# Antibody Fv designs against a bacterial helix-turn-helix domain-containing protein

Target sequence: MDNEKSGRWLPLLEYAVCKGMSVSTLRRRIKANKIQYELREGKYFLWDDGSFPLEDSNKVVQDLKEEIADLKTYIQYLENNQN

Starting Fv, numbered sequentially along each chain: VH: QVQLVQSGAEVKKPGSSVKVSCKASGGSISDLLISWVRQAPGQGLEWMGWIFPKYDATNYAQKFQGRVIITADESSNTAYMELNSLKSEDTAVYYCAKMKLTSDSADDSDDELYFDIWGQGTMVTVSS VL: DIVLTQTPLSLPVSLGDQASISCRSSQSLLDSNGNSYLHWYLQKPGQSPKLLIYKASNRYSGVPDRFSGSGSGTDFTLKISRVEAEDLGVYFCSQNYFPSPATFGAGTKLELK

The two are predicted to dock like this:
């Protein structure tokens, strides 16, 4: 099997579903340029090389820090909009 | 327009297995994210797992992990849910459902993930 | 798992009444875009569920405008402005705040008095 042909481009939400990751985390990694992506007709596509997310303590801590940052952004957005 | 048609009702004994089919039409099963959801008589809905055949991906609810196997056969355009070691508590209507999966990712405006098309349901009765 | 609590569990009505159904989530369903991944389904007797409202407030295609959804984050409401006979059945809220497993409320039975 060719390693190059085993990878594929996935729309953001399909990537999230397949990898068990939150869309917020993926969008944050795209903005930080920490994940391989392309922009096609206004939509993100992510490169799936067939690997699964690592389950180590450093990755878990980093994911939690990213989620906390995303939640803080939500709070600020909601407070600024005064709904 | 995608439609999902399920296999007929089954009566099973405790300890046996059941395999329910879900045939897609109006689209290829390989392009669909298919969930299985069950409903015990007079009760609510319980998600069991999904398959995304395009990516050879499955996910099972922890309650069913080890007892459920969800597969798809692209040549027959059919998804399957097999539930093993049946108990009387598994008596339920079993639904397959297509999930809508759309992302307008670049501007963060419109991510979608919900059940838009349901099969008609398959009654599985487990009794001795 | 995210728990959805519906109230009431039974809602007796007369035709033409207004109806209001609540769904509360054990954790926020709000993403950074302001979307809440809370959906409403109607299951008529002997039928599979049918989608009514997606992402808290969007009516699905073909759903009458007497149905409206509101709420954000953890507290959501489905309203029917004038109940018709075809509206009778069980209403379920559902969440798909991926990657959490999908879960459903226990349902609200809308039935004639």
């Amino acid at each position: 099997m060719d390693n190059e042909k085993s990878g594929r481009w996935l729309p953001l939400l399909e990537y999230a579903v397949c990898k068990g990751m939150s869309v917020s985390t993926l969008r944050r990694r795209i903005k930080a340029n920490k994940i391989q992506y392309e922009l096609r007709e206004g939509k993100y596509f992510l490169w799936d090389d067939g690997s699964f997310p690592l389950e180590d303590s450093n990755k878990v801590v980093q994911d939690l820090k990213e989620e906390i940052a995303d939640l803080k952004t939500y709070i600020q957005y909601l407070e600024n909009n005064q709904n | 327009q995608v439609q999902l048609v399920q296999s007929g009702a089954e009566v099973k004994k405790p300890g046996s297995s059941v395999k329910v089919s879900c045939k897609a039409s109006g689209g290829s099963i390989s392009d669909l994210l298919i969930s299985w959801v069950r409903q015990a008589p007079g009760q609510g809905l319980e998600w069991m797992g999904w398959i995304f055949p395009k990516y050879d991906a499955t996910n099972y609810a922890q309650k069913f992990q080890g007892r459920v196997i969800i597969t798809a056969d692209e040549s027959s355009n059919t998804a399957y849910m097999e539930l093993n070691s049946l108990k009387s508590e598994d008596t339920a209507v079993y639904y397959c459902a297509k999930m809508k999966l759309t992302s307008d990712s670049a501007d963060d405006s419109d991510d979608e993930l919900y059940f838009d098309i349901w099969g008609q349901g398959t009654m599985v009765t487990v009794s001795s | 798992d995210i728990v959805l609590t519906q109230t009431p569990l039974s809602l007796p009505v007369s035709l033409g009444d207004q109806a209001s159904i609540s769904c509360r989530s054990s954790q926020s369903l709000l993403d950074s875009n302001g979307n809440s991944y809370l959906h409403w389904y109607l299951q008529k007797p002997g039928q599979s569920p049918k989608l009514l409202i997606y992402k808290a407030s969007n009516r699905y295609s073909g759903v009458p405008d007497r149905f409206s959804g509101s709420g954000s984050g953890t507290d959501f409401t489905l309203k029917i402005s004038r109940v018709e006979a075809e509206d009778l059945g069980v209403y379920f809220c559902s969440q798909n705040y991926f990657p959490s497993p999908a879960t459903f409320g226990a349902g609200t039975k809308l039935e004639l008095k």

All structures and effects on binding described here come from computer prediction, not measurement.

## Heavy-chain E to W at position 112

With W at heavy-chain position 112, the binder is expected to bind less tightly than the starting design. The original E112, in CDR-H3, only grazes target L13, and the mutant has no reliable pose. So light a contact does not explain the loss, and the edit is dropped.

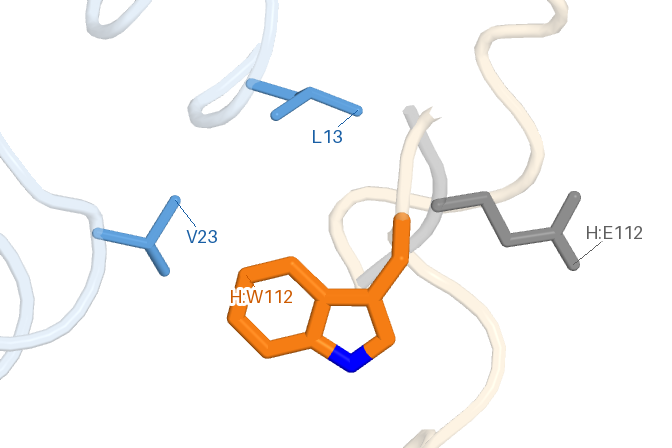
Heavy-chain E (gray) to W (orange) at position 112, with target L13 and V23 in blue. Dashes in these pictures mark polar contacts in a single prediction; the discussion ignores those that don't recur across predictions.

## Heavy-chain K to G at position 54, D to Y at 104 and L to G at 113

These edits are predicted to weaken binding greatly, and the mutant cannot be placed with confidence. Heavy-chain K54, in CDR-H2, originally hydrogen-bonds to target R8 through its backbone, while D104 and L113 only brush the target. Two new glycines may loosen the loops, but no edit can be blamed alone.

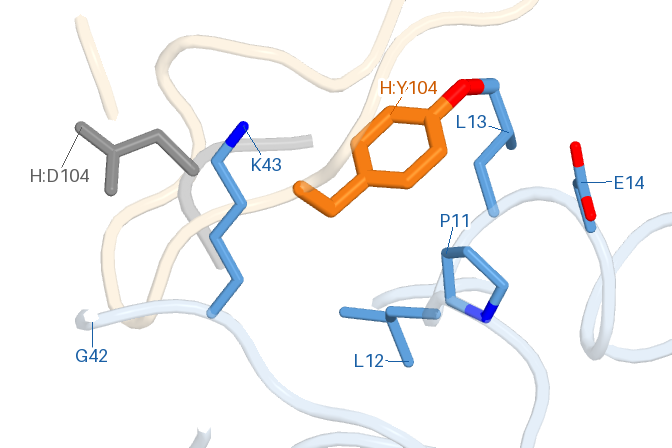
Heavy-chain D to Y at position 104, with target P11 to E14, G42 and K43.

## Heavy-chain L to V at position 113; light-chain D to F at 31 and P to V at 99

Incorporating these edits is expected to reduce affinity, and the resulting pose is uncertain. Heavy-chain L113 and light-chain D31 have only faint contacts to lose, but light-chain P99, in CDR-L3, rests against the target's G20, M21 and S22 loop. Its rigid ring may help shape that fit.

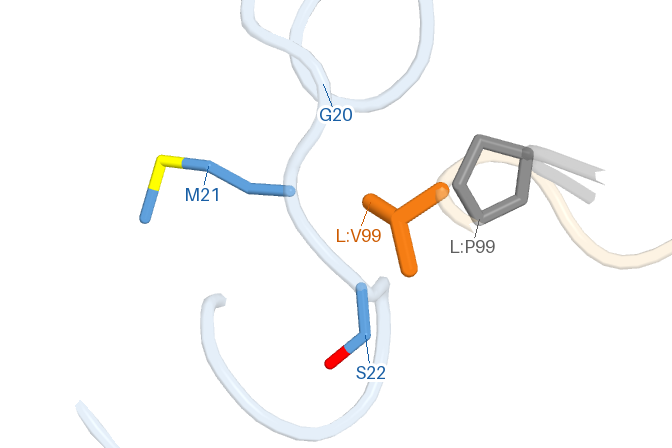
Light-chain P to V at position 99, with target G20, M21 and S22.

## Heavy-chain L to W at position 33 and A to L at 106; light-chain P to I at 99

With these edits, the binder is expected to bind far less tightly, and no dependable pose emerges. In the starting design, heavy-chain L33 grazes target V17, while A106 lies against target Y44 and forms a backbone-to-backbone hydrogen bond with G42. That close approach may leave little room for leucine, though the loss of light-chain P99 could also matter.

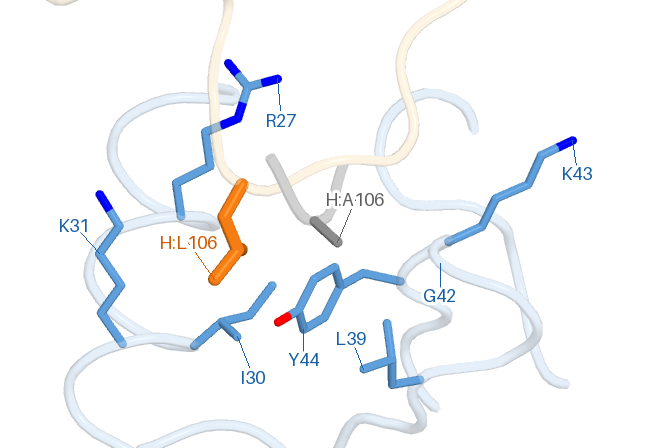
Heavy-chain A to L at position 106, with target R27, G42, K43 and Y44.

## Heavy-chain L to D at position 101, A to F at 106 and D to Q at 108

This combination is predicted to weaken binding sharply, leaving the pose unresolved. Heavy-chain L101 normally sits against target L13 and E14, so aspartate would put a charge beside a greasy residue and another acid. The edits also enlarge heavy-chain A106 and remove the charge that pairs D108 with target R27. The starting design remains the best design so far.

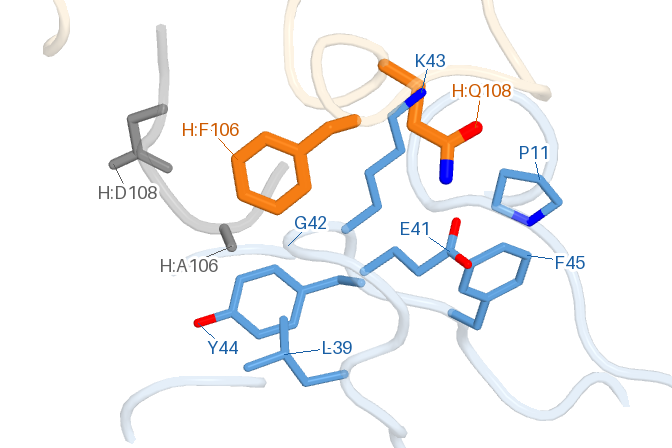
Heavy-chain A to F at position 106 and D to Q at 108, laid onto the earlier pose, with target E41 to F45.

## Heavy-chain S to D at position 103, D to G at 104 and D to Q at 111

Incorporating these edits is predicted to boost affinity, and the mutant becomes the best design so far. Heavy-chain S103 only skims target K43, whereas D103 nestles against P11, L12 and L13 and hydrogen-bonds to the backbone of both leucines. These begin a helix, where exposed backbone NH groups typically welcome a carboxylate.

Heavy-chain G104 stays in light contact with target K43, Q111 trades a salt bridge with R27 for packing against V23, and the A106 backbone gains a hydrogen bond to R27. Helix capping is a plausible source of the gain, but it is not tested alone.

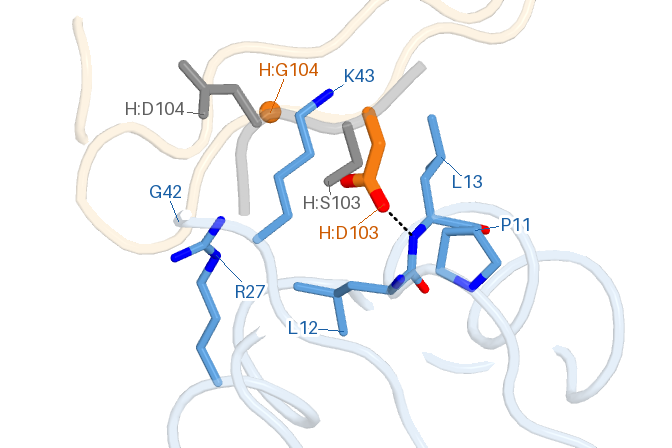
Heavy-chain S to D at position 103 and D to G at 104, with target P11, L12, L13 and K43.

## Heavy-chain D to T at position 103 and G to A at 104

With this pair, the binder is expected to bind less tightly than the best design so far. Heavy-chain T103 loses the bonds to the helix and only grazes target K43, while A104 makes no lasting contact. The backbones of heavy-chain S105 and A106 also let go of target R27, suggesting that the discarded pair disturbs the neighboring loop.

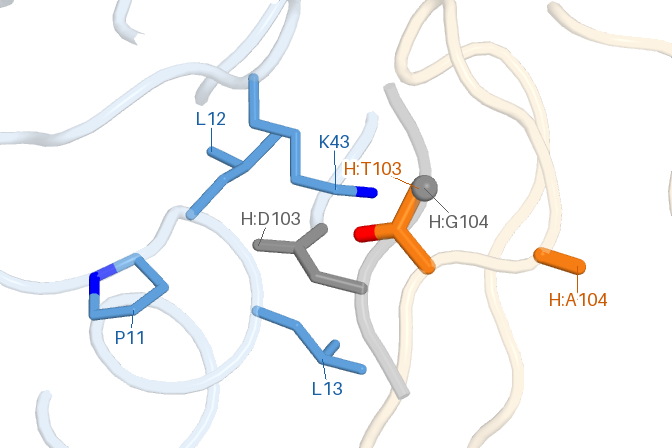
Heavy-chain D to T at position 103 and G to A at 104, with target P11, L12, L13 and K43.

## Heavy-chain L to V at position 101, G to W at 104 and E to N at 112

These edits are predicted to weaken binding substantially and give no trustworthy pose. They shorten heavy-chain L101, which leans on target L13 and E14, and replace the lightly touching G104 and E112. Tryptophan next to D103 might obstruct the helix contact, although the three effects cannot be separated.

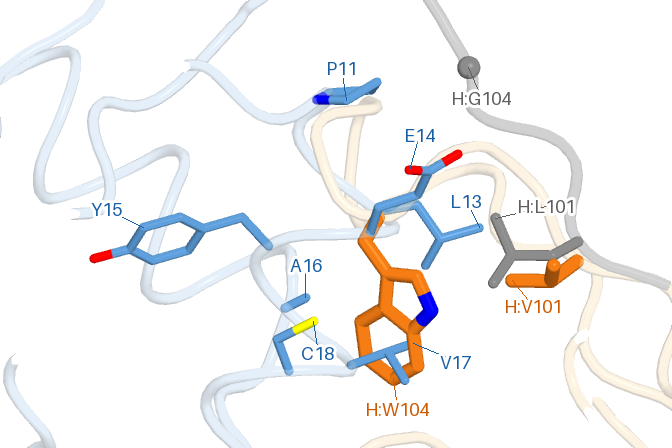
Heavy-chain G to W at position 104 and L to V at 101, laid onto the earlier pose, with target P11, L13 and E14.

## Heavy-chain E to K at position 112

Incorporating K at heavy-chain position 112 is expected to reduce affinity. The faint contact with target L13 disappears and the pose shifts. Heavy-chain D108 gains a salt bridge with target R27, but D103 loses its hold on L12, and L101 leaves E14. Since W here also fares worse, E112 may support the loop's arrangement indirectly, and it stays.

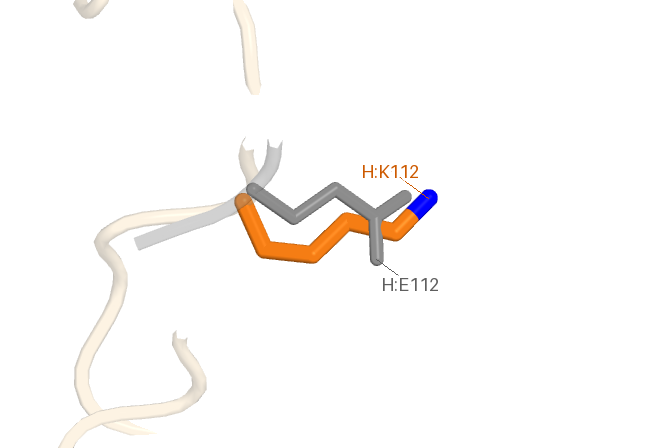
Heavy-chain E to K at position 112, with no target residue near enough to draw.

## Heavy-chain D to R at position 103; light-chain G to A at 34

With these edits, the binder is expected to bind much less tightly, and its placement is uncertain. Light-chain G34 has no stable contact to lose. Arginine at heavy-chain 103 is the likelier cause, since it is long, positive and unable to accept hydrogen bonds from target L12 and L13 with its side chain.

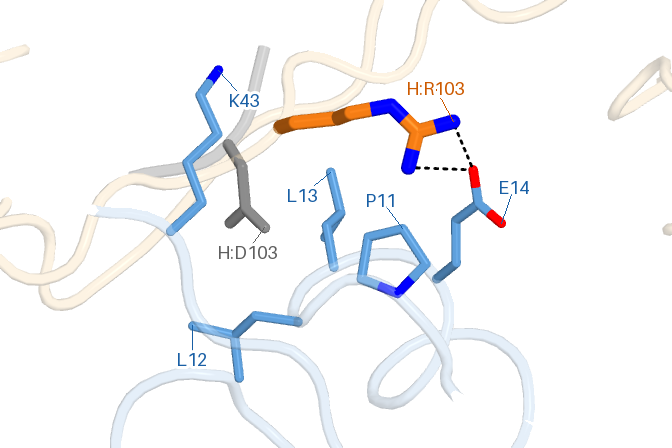
Heavy-chain D to R at position 103, with target P11 to E14 and K43.

## Heavy-chain D to L at position 103; light-chain L to G at 30

This pair is predicted to weaken binding and is not kept. Heavy-chain L103 packs against target P11 and K43 and reaches L12 and L13 through its own backbone, apparently a poorer substitute for the carboxylate. Light-chain position 30 goes from no stable contact to grazing target Y74, and heavy-chain Q111 leaves V23.

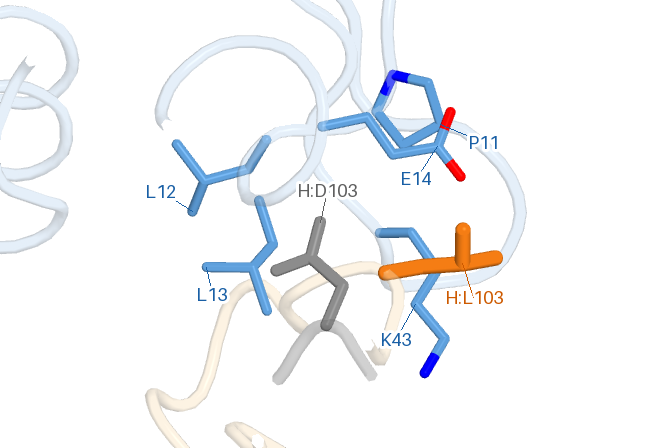
Heavy-chain D to L at position 103, with target P11 to E14 and K43.

## Heavy-chain T to Q at position 102; light-chain L to V at 30

Incorporating this pair is predicted to boost affinity, giving a new best design so far. Heavy-chain position 102 still only brushes target L13, and light-chain position 30 has no lasting contact before or after, so the effect seems indirect.

Light-chain Y97 gains a hydrogen bond to target S24, and F98 gains S22 while leaving A16. Heavy-chain L113 settles against target L13, although D103 stops packing against L12, and Q111 against V23.

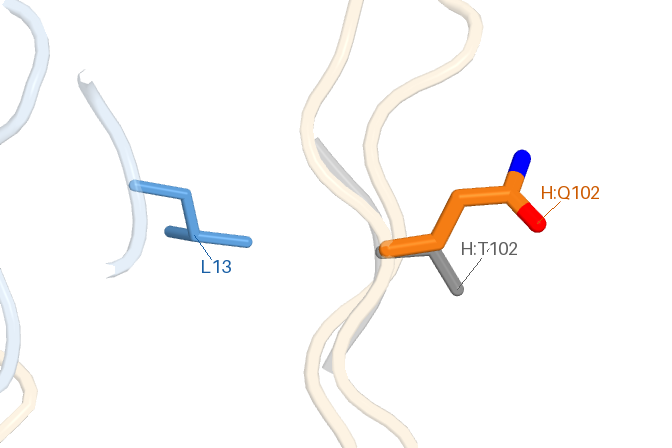
Heavy-chain T to Q at position 102, with target L13.

## Heavy-chain F to G at position 52, Y to S at 55 and G to D at 104

With these edits, the binder is expected to bind far less tightly than the best design so far. Heavy-chain F52 covers target E14, V17 and C18, while G52 hardly reaches the helix. S55 retains hydrogen bonds to target R8 and E14 but lacks tyrosine's packing against L10, E14 and C18.

The pose shifts, and heavy-chain K54 loses its salt bridge with target E14. Heavy-chain D104, unlike the glycine, bonds to the backbone of target L12, L13 and Y44. The new polar contacts apparently cannot replace the aromatic surface, and the edits are dropped.

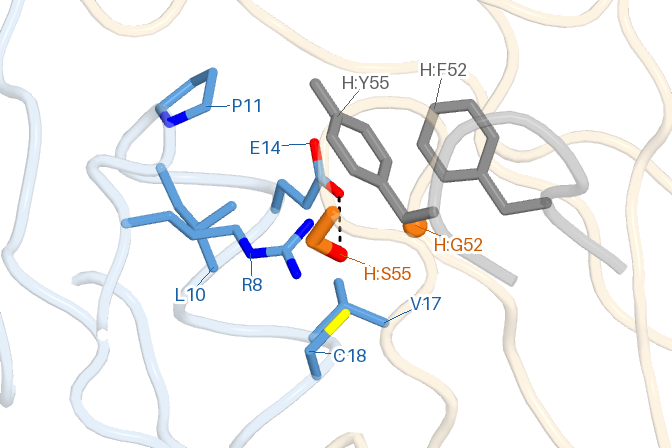
Heavy-chain Y to S at position 55 and F to G at 52, with target R8, L10, E14, V17 and C18.

## Heavy-chain D to E at position 31 and S to Y at 105; light-chain S to D at 32

These edits are predicted to strengthen binding and are carried forward. Heavy-chain S105 only skims target R27, G42 and K43, whereas Y105 lies against G42 and K43. A flat ring suits glycine's exposed backbone and lysine's hydrocarbon stem, making it a likely but unproven contributor. Neither heavy-chain E31 nor light-chain D32 makes a lasting contact, though the former S32 grazes target R27.

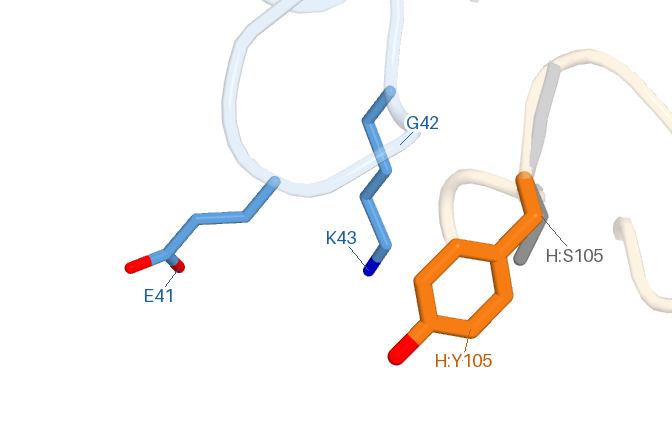
Heavy-chain S to Y at position 105, with the old binder laid onto the new pose, beside target E41, G42 and K43.

## Light-chain P to K at position 101

Incorporating K at light-chain position 101 is expected to boost affinity, and the edit is kept. Neither residue holds a stable contact, so removing proline may let CDR-L3 settle differently. Light-chain Y37 gains packing against target V23, and F98 against M21, while the heavy-chain D103 backbone bonds to K43. Meanwhile, heavy-chain W50 leaves target C18, and L101 leaves L13 and E14.

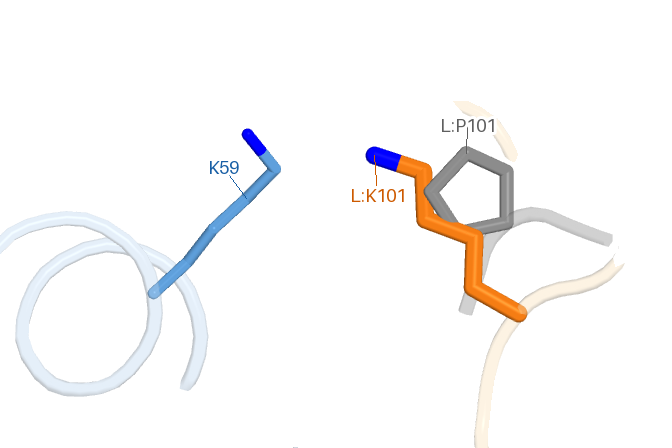
Light-chain P to K at position 101, with the old binder laid onto the new pose, and target K59.

## The overall best design

This last mutant is the best overall, with a confidently modelled interface and far stronger predicted binding than the start. It carries heavy-chain E31, Q102, D103, G104, Y105 and Q111, and light-chain V30, D32 and K101.

Final sequence: VH: QVQLVQSGAEVKKPGSSVKVSCKASGGSISELLISWVRQAPGQGLEWMGWIFPKYDATNYAQKFQGRVIITADESSNTAYMELNSLKSEDTAVYYCAKMKLQDGYADDSDQELYFDIWGQGTMVTVSS VL: DIVLTQTPLSLPVSLGDQASISCRSSQSLVDDNGNSYLHWYLQKPGQSPKLLIYKASNRYSGVPDRFSGSGSGTDFTLKISRVEAEDLGVYFCSQNYFPSKATFGAGTKLELK

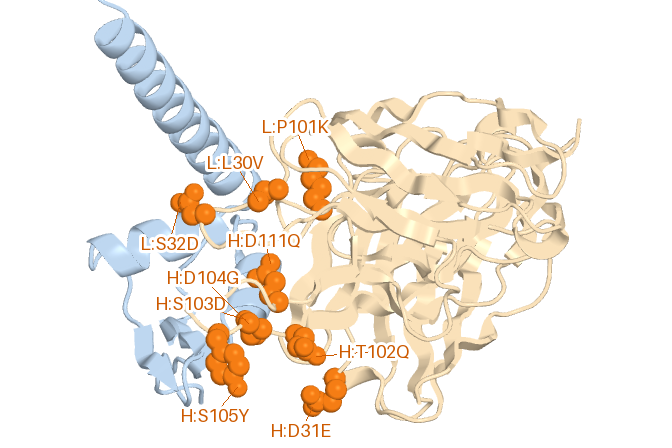
The final complex, with the target pale blue, the binder pale orange and the changed side chains as orange spheres.

## What the predictions favor against this target

The predictions favor aspartate at heavy-chain 103, capping the target helix at L12 and L13, with glycine beside it at 104. Heavy-chain Y105 and a small A106 suit the target's G42 to Y44 stretch. Aromatic heavy-chain W50, F52 and Y55 cover the surface formed by target R8, L10, E14, V17 and C18, with K54 pairing with E14. Light-chain Y37, Y97, F98 and P99 supply rings against target A16, V17 and M21 to S24, and K is preferred to P at light-chain 101.

The predictions argue against replacing heavy-chain E112, despite its minimal contact. Mutants that replace heavy-chain D103, L101 or light-chain P99, enlarge heavy-chain G104 or A106, or strip the CDR-H2 aromatics also fare worse, although those edits are only tested in combination.